# Design review: a minibinder against a Moraxella cuniculi DUF6875 protein

The target was a DUF6875 domain-containing protein from Moraxella cuniculi. Its binding site centered on β-strands rich in aromatic and aliphatic residues, bordered by loops and a helical patch.

Target sequence: MCPFVPSAIKYNNIYFTYFDNADENQVCILIDKLITEYLGIKNASKNKYLSIIVLFPENYSIETLAKVHIQSKIPCINNHIMLGVLFADNNAPSLHSTSFFPLRTQVPCLVMRDLTVHDLLFLNPKHYSIKQRINFLQKFIERFNNTTSIKNQEEVLQAKQLLNDYLQEISNAQ

Starting binder, 63 residues: DYVDIFKRLLENPDASEELQEALRIIIEYFKENKVTFLPLETAVEIFKGEGEEFKEELEEILQ

This is the structural model for those sequences.
């Protein structure tokens, strides 16, 4: 008798890890190590989407998690990896399902996954400096500039327009 | 596609109670077994019986 065999197409490459350390610098160090692991797994896995879900204790400091997310998103995007954050009891209004508002979950986590063309909405948030938003847009364009998809070409054009606007803004302020 | 499902997951303000309980059980597994990295397939085997509900929920989200 055949053991369990999944019947659906399997591009799901999902890993869990757990981290219980209150020091935000140690979490940032963990994320740097996970970027290396991510890239190693990705290089061994051709047409597979990859996600690493970092689980935290339910009582983990949301303030610490938010600080880690802000800091660690930078090296993630530099390697074409998106970093998301989920935590409980976020009462901030959500106007759109694709906005910058964090999702609620009782178990707080960070999600590392492949940067996609649909992530452009997350690459110009105002809590980053204009210089850092320029860097995010440059990495997005670097990732998708050679695409043949018409949809992706439209998003790359929008990213280039945003980049040019920000570069002009810096130039005018000097 | 798979990327779109994860974007929708990030936007969901209330994950199902079954998913949250499964995540708590995975956390206890990490604490008890000194494991650093756990593939999803191994997590599902931890929950044979009750884990079928967890696996089906994740697979629905990912499809």
């Amino acid at each position: 008798m055949c053991p369990f065999v999944p019947s659906a197409i399997k591009y799901n490459n999902i890993y869990f890890t757990y981290f219980d350390n209150a020091d935000e610098n140690q979490v940032c160090i963990l994320i740097d190590k996970l970027i290396t692991e991510y890239l190693g797994i990705k290089n061994a896995s051709k047409n597979k989407y990859l996600s690493i879900i970092v689980l935290f204790p339910e009582n983990y400091s949301i303030e610490t998690l938010a600080k880690v997310h802000i800091q660690s998103k930078i090296p993630c995007i530099n390697n074409h990896i998106m970093l998301g954050v989920l935590f409980a009891d976020n009462n901030a209004p959500s106007l759109h399902s694709t906005s910058f508002f964090p999702l609620r979950t009782q178990v707080p986590c960070l999600v590392m996954r492949d940067l996609t063309v649909h992530d452009l909405l997350f690459l110009n948030p105002k809590h980053y400096s204009i210089k850092q938003r320029i860097n995010f847009l440059q990495k997005f364009i670097e990732r998708f500039n050679n695409t043949t998809s018409i949809k992706n070409q439209e998003e790359v054009l929008q990213a280039k327009q945003l980049l040019n606007d920000y570069l002009q803004e810096i130039s005018n302020a000097q | 596609d798979y990327v779109d499902i994860f974007k929708r997951l990030l936007e969901n303000p209330d994950a199902s109670e079954e998913l949250q309980e499964a995540l708590r059980i995975i956390i206890e597994y990490f604490k008890e077994n000194k494991v650093t990295f756990l593939p999803l397939e191994t997590a599902v085997e931890i929950f044979k019986g009750e884990g079928e509900e967890f696996k089906e929920e994740l697979e629905e989200i990912l499809q």

All structures and binding outcomes here are predictions drawn from modeled interfaces, and none was measured.

In the starting model, binder helix 2 lay across target F16, Y18, L55 and V107. Binder T36, L38 and L40, in the following loop and the start of helix 3, made backbone hydrogen bonds along the target strand running from I14 to T17. This design was the first lead, and each round was built on and compared with the current lead.

## 1. P39T

P39T was predicted to be unfavorable for binding. Binder P39 had rested against target Y15, between two residues that hydrogen-bonded to the target strand. The variant could not be placed reliably on the target, so threonine's contacts were unknown. Losing proline's rigidity may have loosened the loop in this background. The starting design remained the lead.

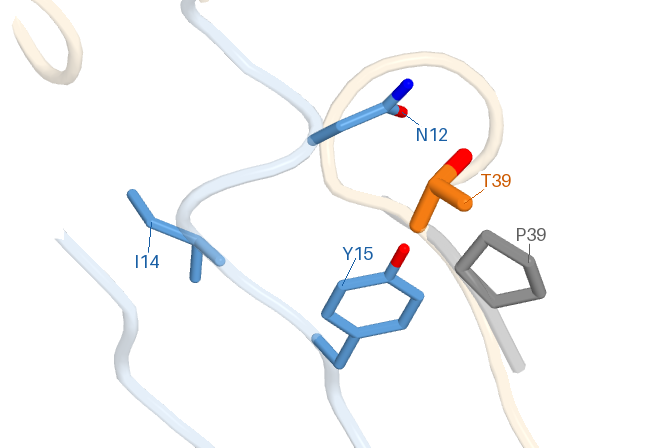
P39T near target N12, I14 and Y15, with the old side chain in gray, the new one in orange and target residues in blue. Here and below, any dashes link polar atoms that lie close in one sampled model; the discussion ignores those that don't recur across predictions.

## 2. P39I

P39I probably left the binder binding much less tightly, according to the prediction, and was dropped. The proline contact with target Y15 again gave way to an uncertain binding mode. Isoleucine is hydrophobic, so a nonpolar side chain alone apparently could not stand in for proline in this loop.

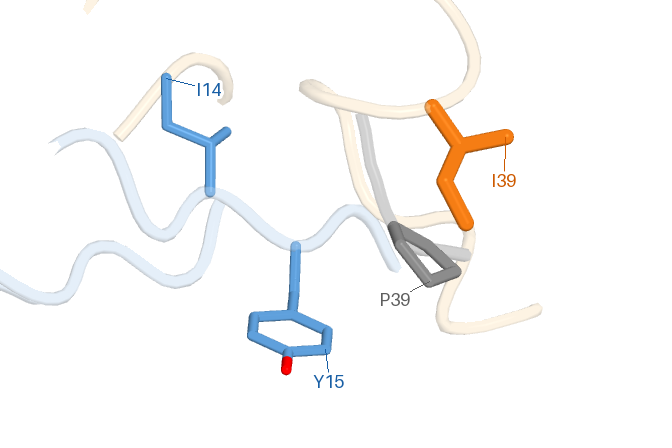
P39I overlaid on the earlier design's pose, beside target I14 and Y15.

## 3. L62D

The modeled interface after L62D was plausibly less stable, and the lead was unchanged. L62, in binder helix 4, had packed against target I14, whereas the variant had no dependable placement. A short, charged aspartate is a poor partner for isoleucine and a weak helix former, and either property could have contributed.

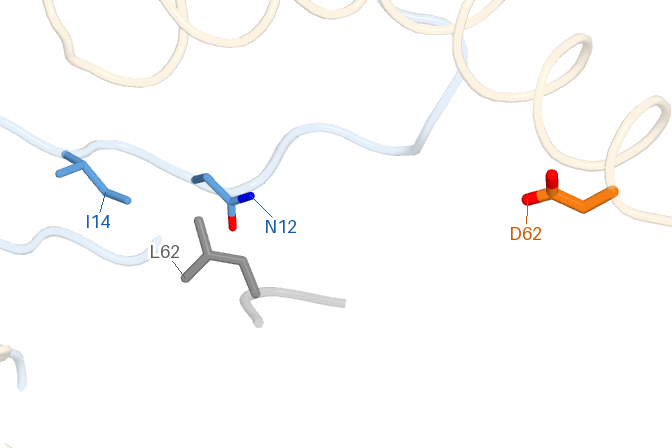
L62D superimposed on the earlier design's pose, near target N12 and I14.

## 4. D14T, I27L and L38I

All told, the D14T, I27L and L38I variant was predicted to bind more weakly and was set aside. Binder D14 had lacked a steady contact, I27 had packed against target Y18 and L55, and binder L38 had paired its backbone with target F16. Exchanging leucine and isoleucine preserves hydrophobicity but moves the branch point, which may have disturbed the fit. The new complex was too uncertain to show this, and no single mutation could be blamed.

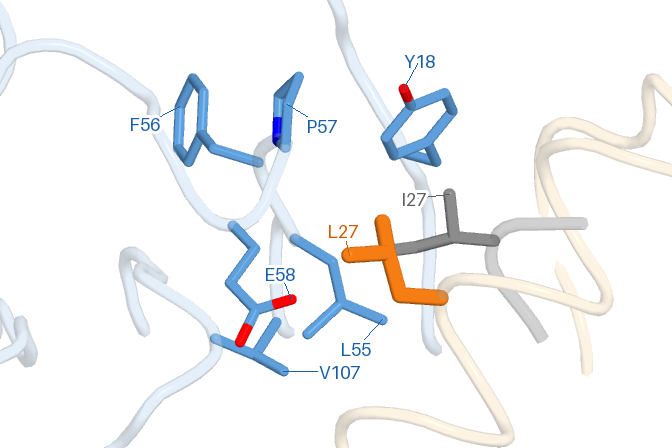
I27L among target Y18, L55, E58 and V107.

## 5. F6I, E11Q and F30W

For predicted binding, F6I, E11Q and F30W together were strongly detrimental, and none was kept. In binder helix 1, F6 had touched target V111, while E11 had no lasting partner. F30 in binder helix 2 had sat against target F16, T17 and Y18. No trustworthy arrangement emerged for the variant. Removing one aromatic ring or enlarging the other could have spoiled the packing.

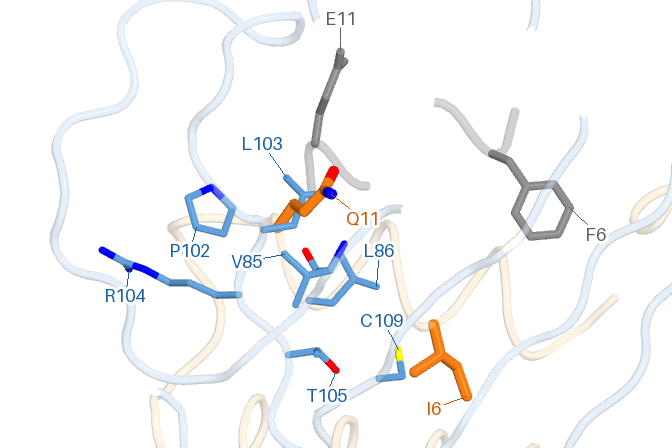
F6I and E11Q laid onto the earlier design's pose, near target L86, L103 and R104.

## 6. E11Q

E11Q alone was neutral for predicted binding and was not adopted. Neither glutamate nor glutamine at this binder position held a steady contact. The binder shifted, and its Q20 lost packing with target T105 while its R24 lost a hydrogen bond to target Q106, at no evident cost. This pointed to F6I, F30W or both as the likelier trouble in round 5.

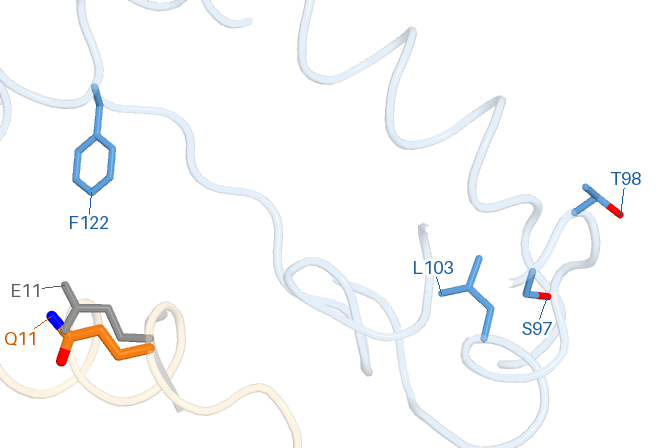
E11Q with target S97, T98, L103 and F122.

## 7. R24K, F30Y and T36W

R24K, F30Y and T36W probably left the binder holding the target far less tightly, as computed, so the lead stood. Binder R24 had formed a salt bridge with target E58 and a hydrogen bond to target Q106. Binder F30 had covered target F16 through Y18, and binder T36 had made a backbone hydrogen bond to target T17. A shorter cation, an added hydroxyl and a bulky indole could each have interfered, but the variant's position was unresolved and the cause stayed open.

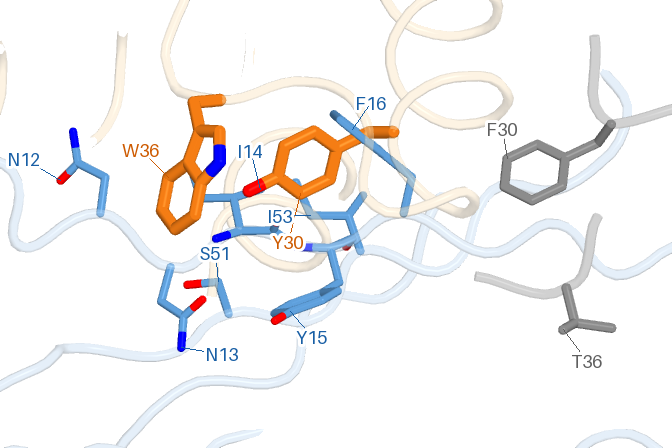
F30Y and T36W overlaid on the earlier design's pose, with target I14, Y15, F16 and I53.

## 8. A22F

The modeled interface after A22F was plausibly more stable, and this variant became the current lead. A22, in binder helix 2, had made no steady contact, whereas phenylalanine reached target F16. The larger ring probably extended the hydrophobic cluster already gathered around that residue.

The binder also shifted. Its I27 gained target V107, and its F37 traded target I41 for L34 and E37. Hydrogen bonds from binder Q20 to the target V107 backbone and from binder R24 to target Q106 were lost, apparently outweighed by the new packing.

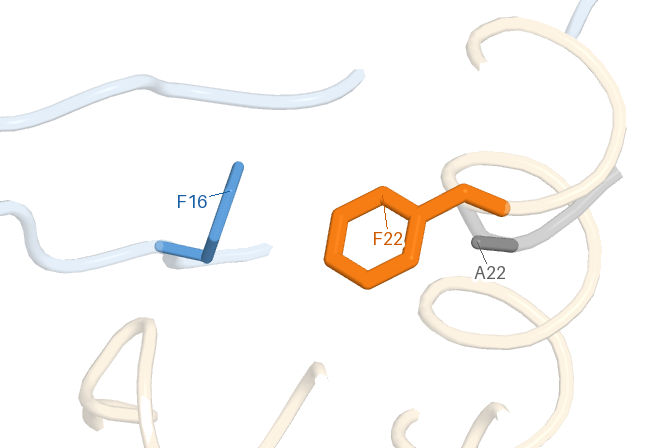
A22F beside target F16.

## 9. Q20D, L23F and P39T

All told, the Q20D, L23F and P39T variant was predicted to bind more strongly, and all three mutations joined A22F in the current lead. In the shifted pose, binder D20 kept glutamine's packing on target Q106 and the hydrogen bond to its backbone, but gave up the contacts with target T105. Binder F23 met target L55 and V107, as leucine had, perhaps filling that hydrophobic patch more fully.

Binder T39 retained the contact with target Y15. P39T had been unfavorable alone in round 1, so either its effect depended on the background or its companions outweighed it. The gain could not be assigned to one mutation.

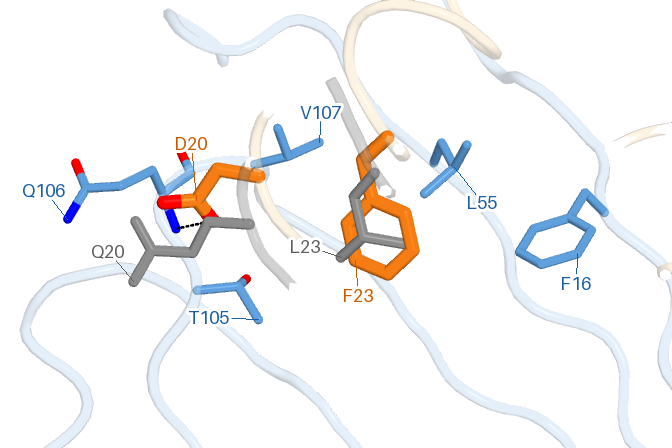
Q20D and L23F with target F16, L55, T105, Q106 and V107.

## 10. S16D

For predicted binding, S16D was neutral, and serine stayed. This binder loop position had lacked a steady partner, and aspartate added packing and a salt bridge with target R104. Such ion pairs often yield little because both charges must shed water to meet, which may explain the lack of gain.

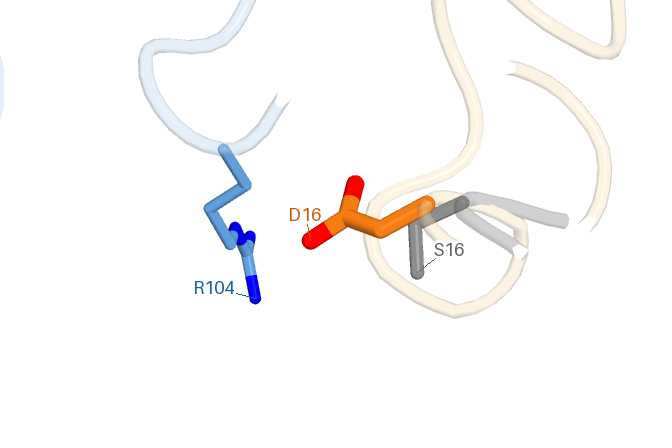
S16D beside target R104.

## 11. E11D, P13M and D20E

E11D, P13M and D20E together were computed to be neutral for binding and were not carried forward. Binder D11 only grazed target V5, P6 and I9. Binder M13 reached target L86, where proline had made no steady contact, and binder E20 reproduced aspartate's interactions with target Q106. The pose moved, and binder F6 lost its packing against target F16, so small gains and losses may have canceled.

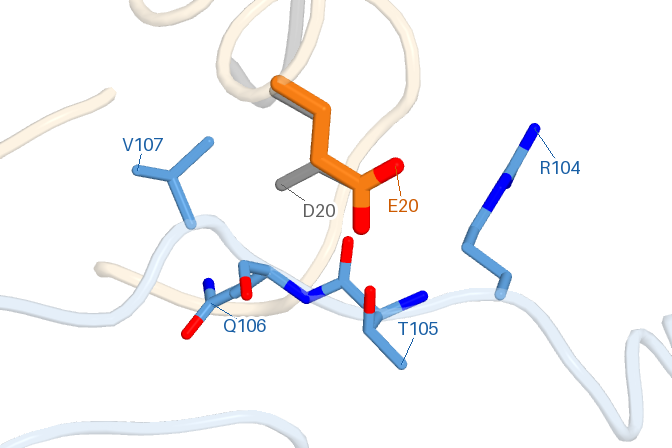
D20E alongside target R104, T105, Q106 and V107.

## 12. E56D

E56D probably left the binder binding just as tightly in the model, and the lead was retained. Neither side chain at this position in binder helix 4 engaged the target consistently. Shortening it while keeping its charge presumably mattered little to the interface.

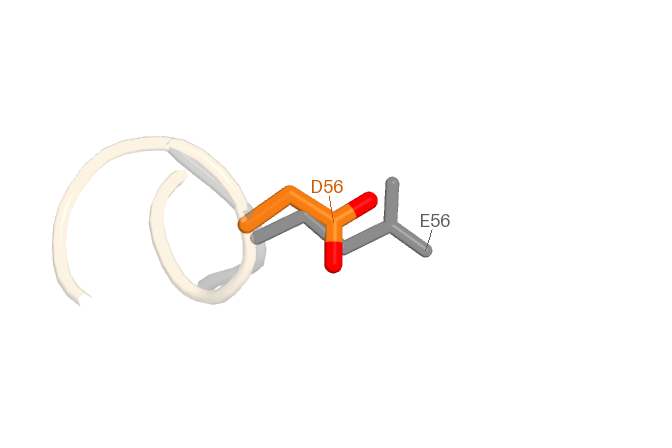
E56D with the old binder laid onto the new pose and no target residue close enough to draw.

## 13. L38S

The predicted interface after L38S was plausibly less stable, so leucine was kept. The backbone hydrogen bond from this binder loop residue to target F16 survived. Binder K7 even gained hydrogen bonds to target N12 and the I9 backbone, and binder F23 reached target F16. These contacts did not explain the loss. Leucine may have supported the loop from within the binder in a way that small, polar serine could not.

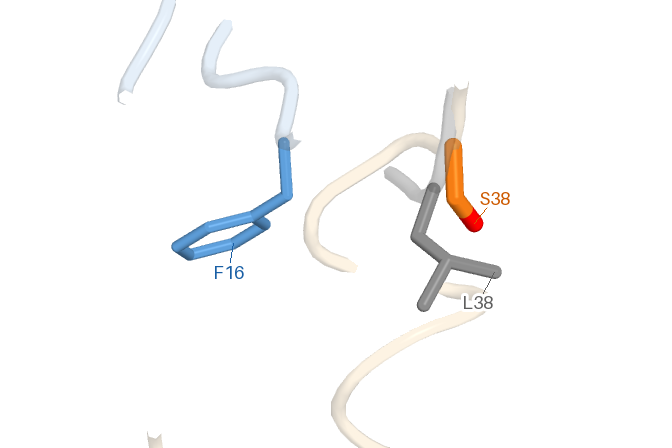
L38S next to target F16.

## 14. F37M

All told, the F37M variant was predicted to bind more strongly and became the current lead. In the binder loop, phenylalanine had contacted target Y15, T17, L34, E37 and I52. Methionine kept only target Y15, E37 and I52, but the binder settled differently. Its L10 gained packing against target I14 and I53, and its A15 formed a backbone hydrogen bond with target R104, while its F6 left target F16. The slimmer, more flexible side chain may have allowed a better fit elsewhere.

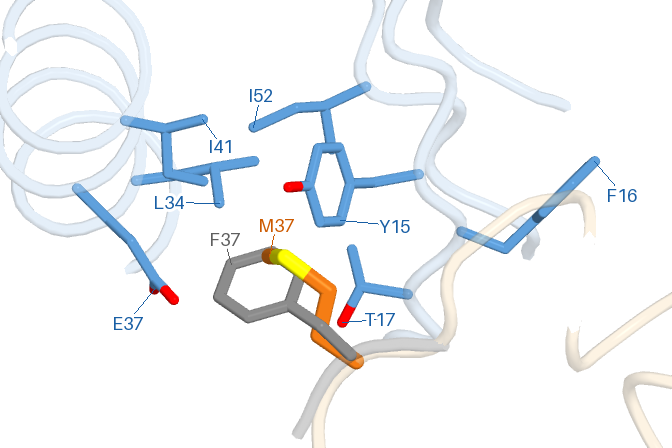
F37M among target Y15, T17, L34, E37 and I52.

## 15. S16D, K31R and E41D

For modeled binding, S16D, K31R and E41D together were detrimental and were discarded. R31, in binder helix 2, kept lysine's packing against target Y18 and added a hydrogen bond to it. Binder D16 and D41, at positions previously without steady contacts, merely brushed target R104 and N12, respectively.

The pose changed, bringing binder F6 and L10 onto target F101. Binder L10 lost target I14 and I53, and binder A15 lost its backbone bond to target R104. Undoing those round 14 gains may have caused the decline, though the responsible mutation was not isolated.

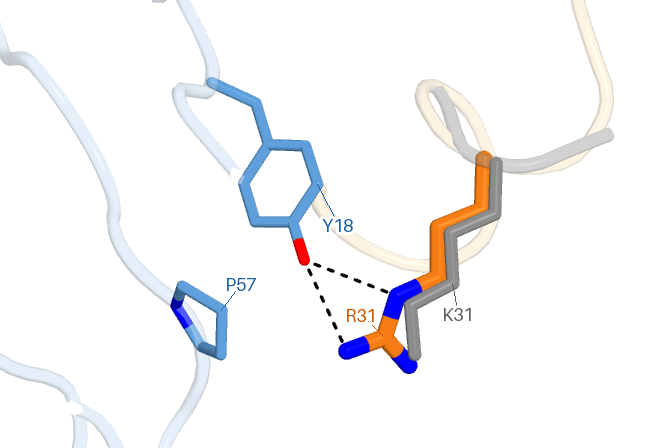
K31R near target Y18 and P57.

## 16. K7E, K31L and M37F

K7E, K31L and M37F together were predicted to be unfavorable for binding, and the lead held. Position 7 in binder helix 1 moved from target I14 to I9, while binder L31 still lay against target Y18. Binder F37 recovered target T17 and L34, and binder F6 returned to target F16. However, binder L10 again lost target I14 and I53, and the bond between binder A15 and target R104 disappeared. This mirrored round 14 and suggested that the reversion contributed, without clearing K7E or K31L.

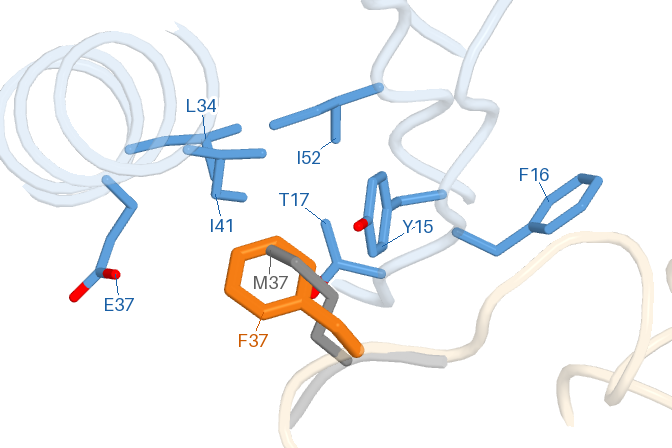
M37F among target Y15, T17, L34, E37 and I52.

## The resulting design

The best design was the round 14 lead, carrying Q20D, A22F, L23F, F37M and P39T. It was predicted to bind far better than the start, with a confidently modeled interface.

Final binder sequence: DYVDIFKRLLENPDASEELDEFFRIIIEYFKENKVTMLTLETAVEIFKGEGEEFKEELEEILQ

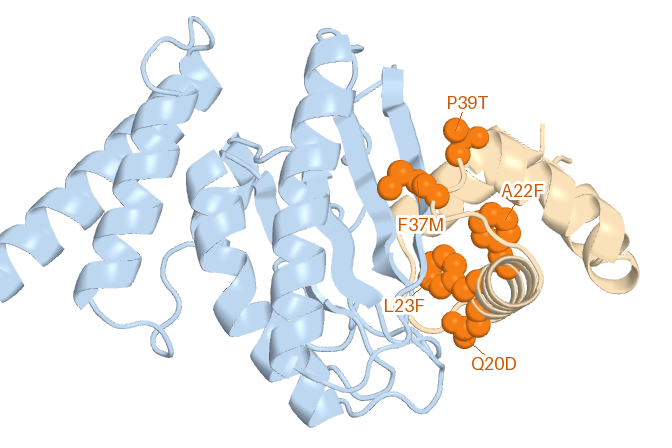
The whole final complex, with the target in pale blue, the binder in pale orange and side chains that differ from the start as orange spheres.

## What this target wants from a binder

The predictions favored broad hydrophobic coverage of target F16, Y18, L55 and V107. Binder helix 2 supplied it through phenylalanines at 22, 23 and 30 and isoleucines at 26 and 27, with F22 supported by a single mutation. At the polar edge, binder D20 bonded to the target Q106 backbone, as glutamine and glutamate also could, and binder R24 paired with target E58.

They also favored backbone hydrogen bonds from binder T36, L38 and L40 along the target strand, with leucine preferred to serine at 38. Flexible methionine was preferred to phenylalanine at binder position 37. It came with binder L10 packing against target I14 and I53 and binder A15 bonding to target R104, and both variants that lost these contacts fared worse.

The predictions argued against aspartate at binder position 62 and isoleucine at 39, where threonine succeeded only alongside other mutations. Larger aromatics at binder position 30 were suspect, although tested only in combinations. Added peripheral salt bridges or hydrogen bonds were not enough to improve predicted binding.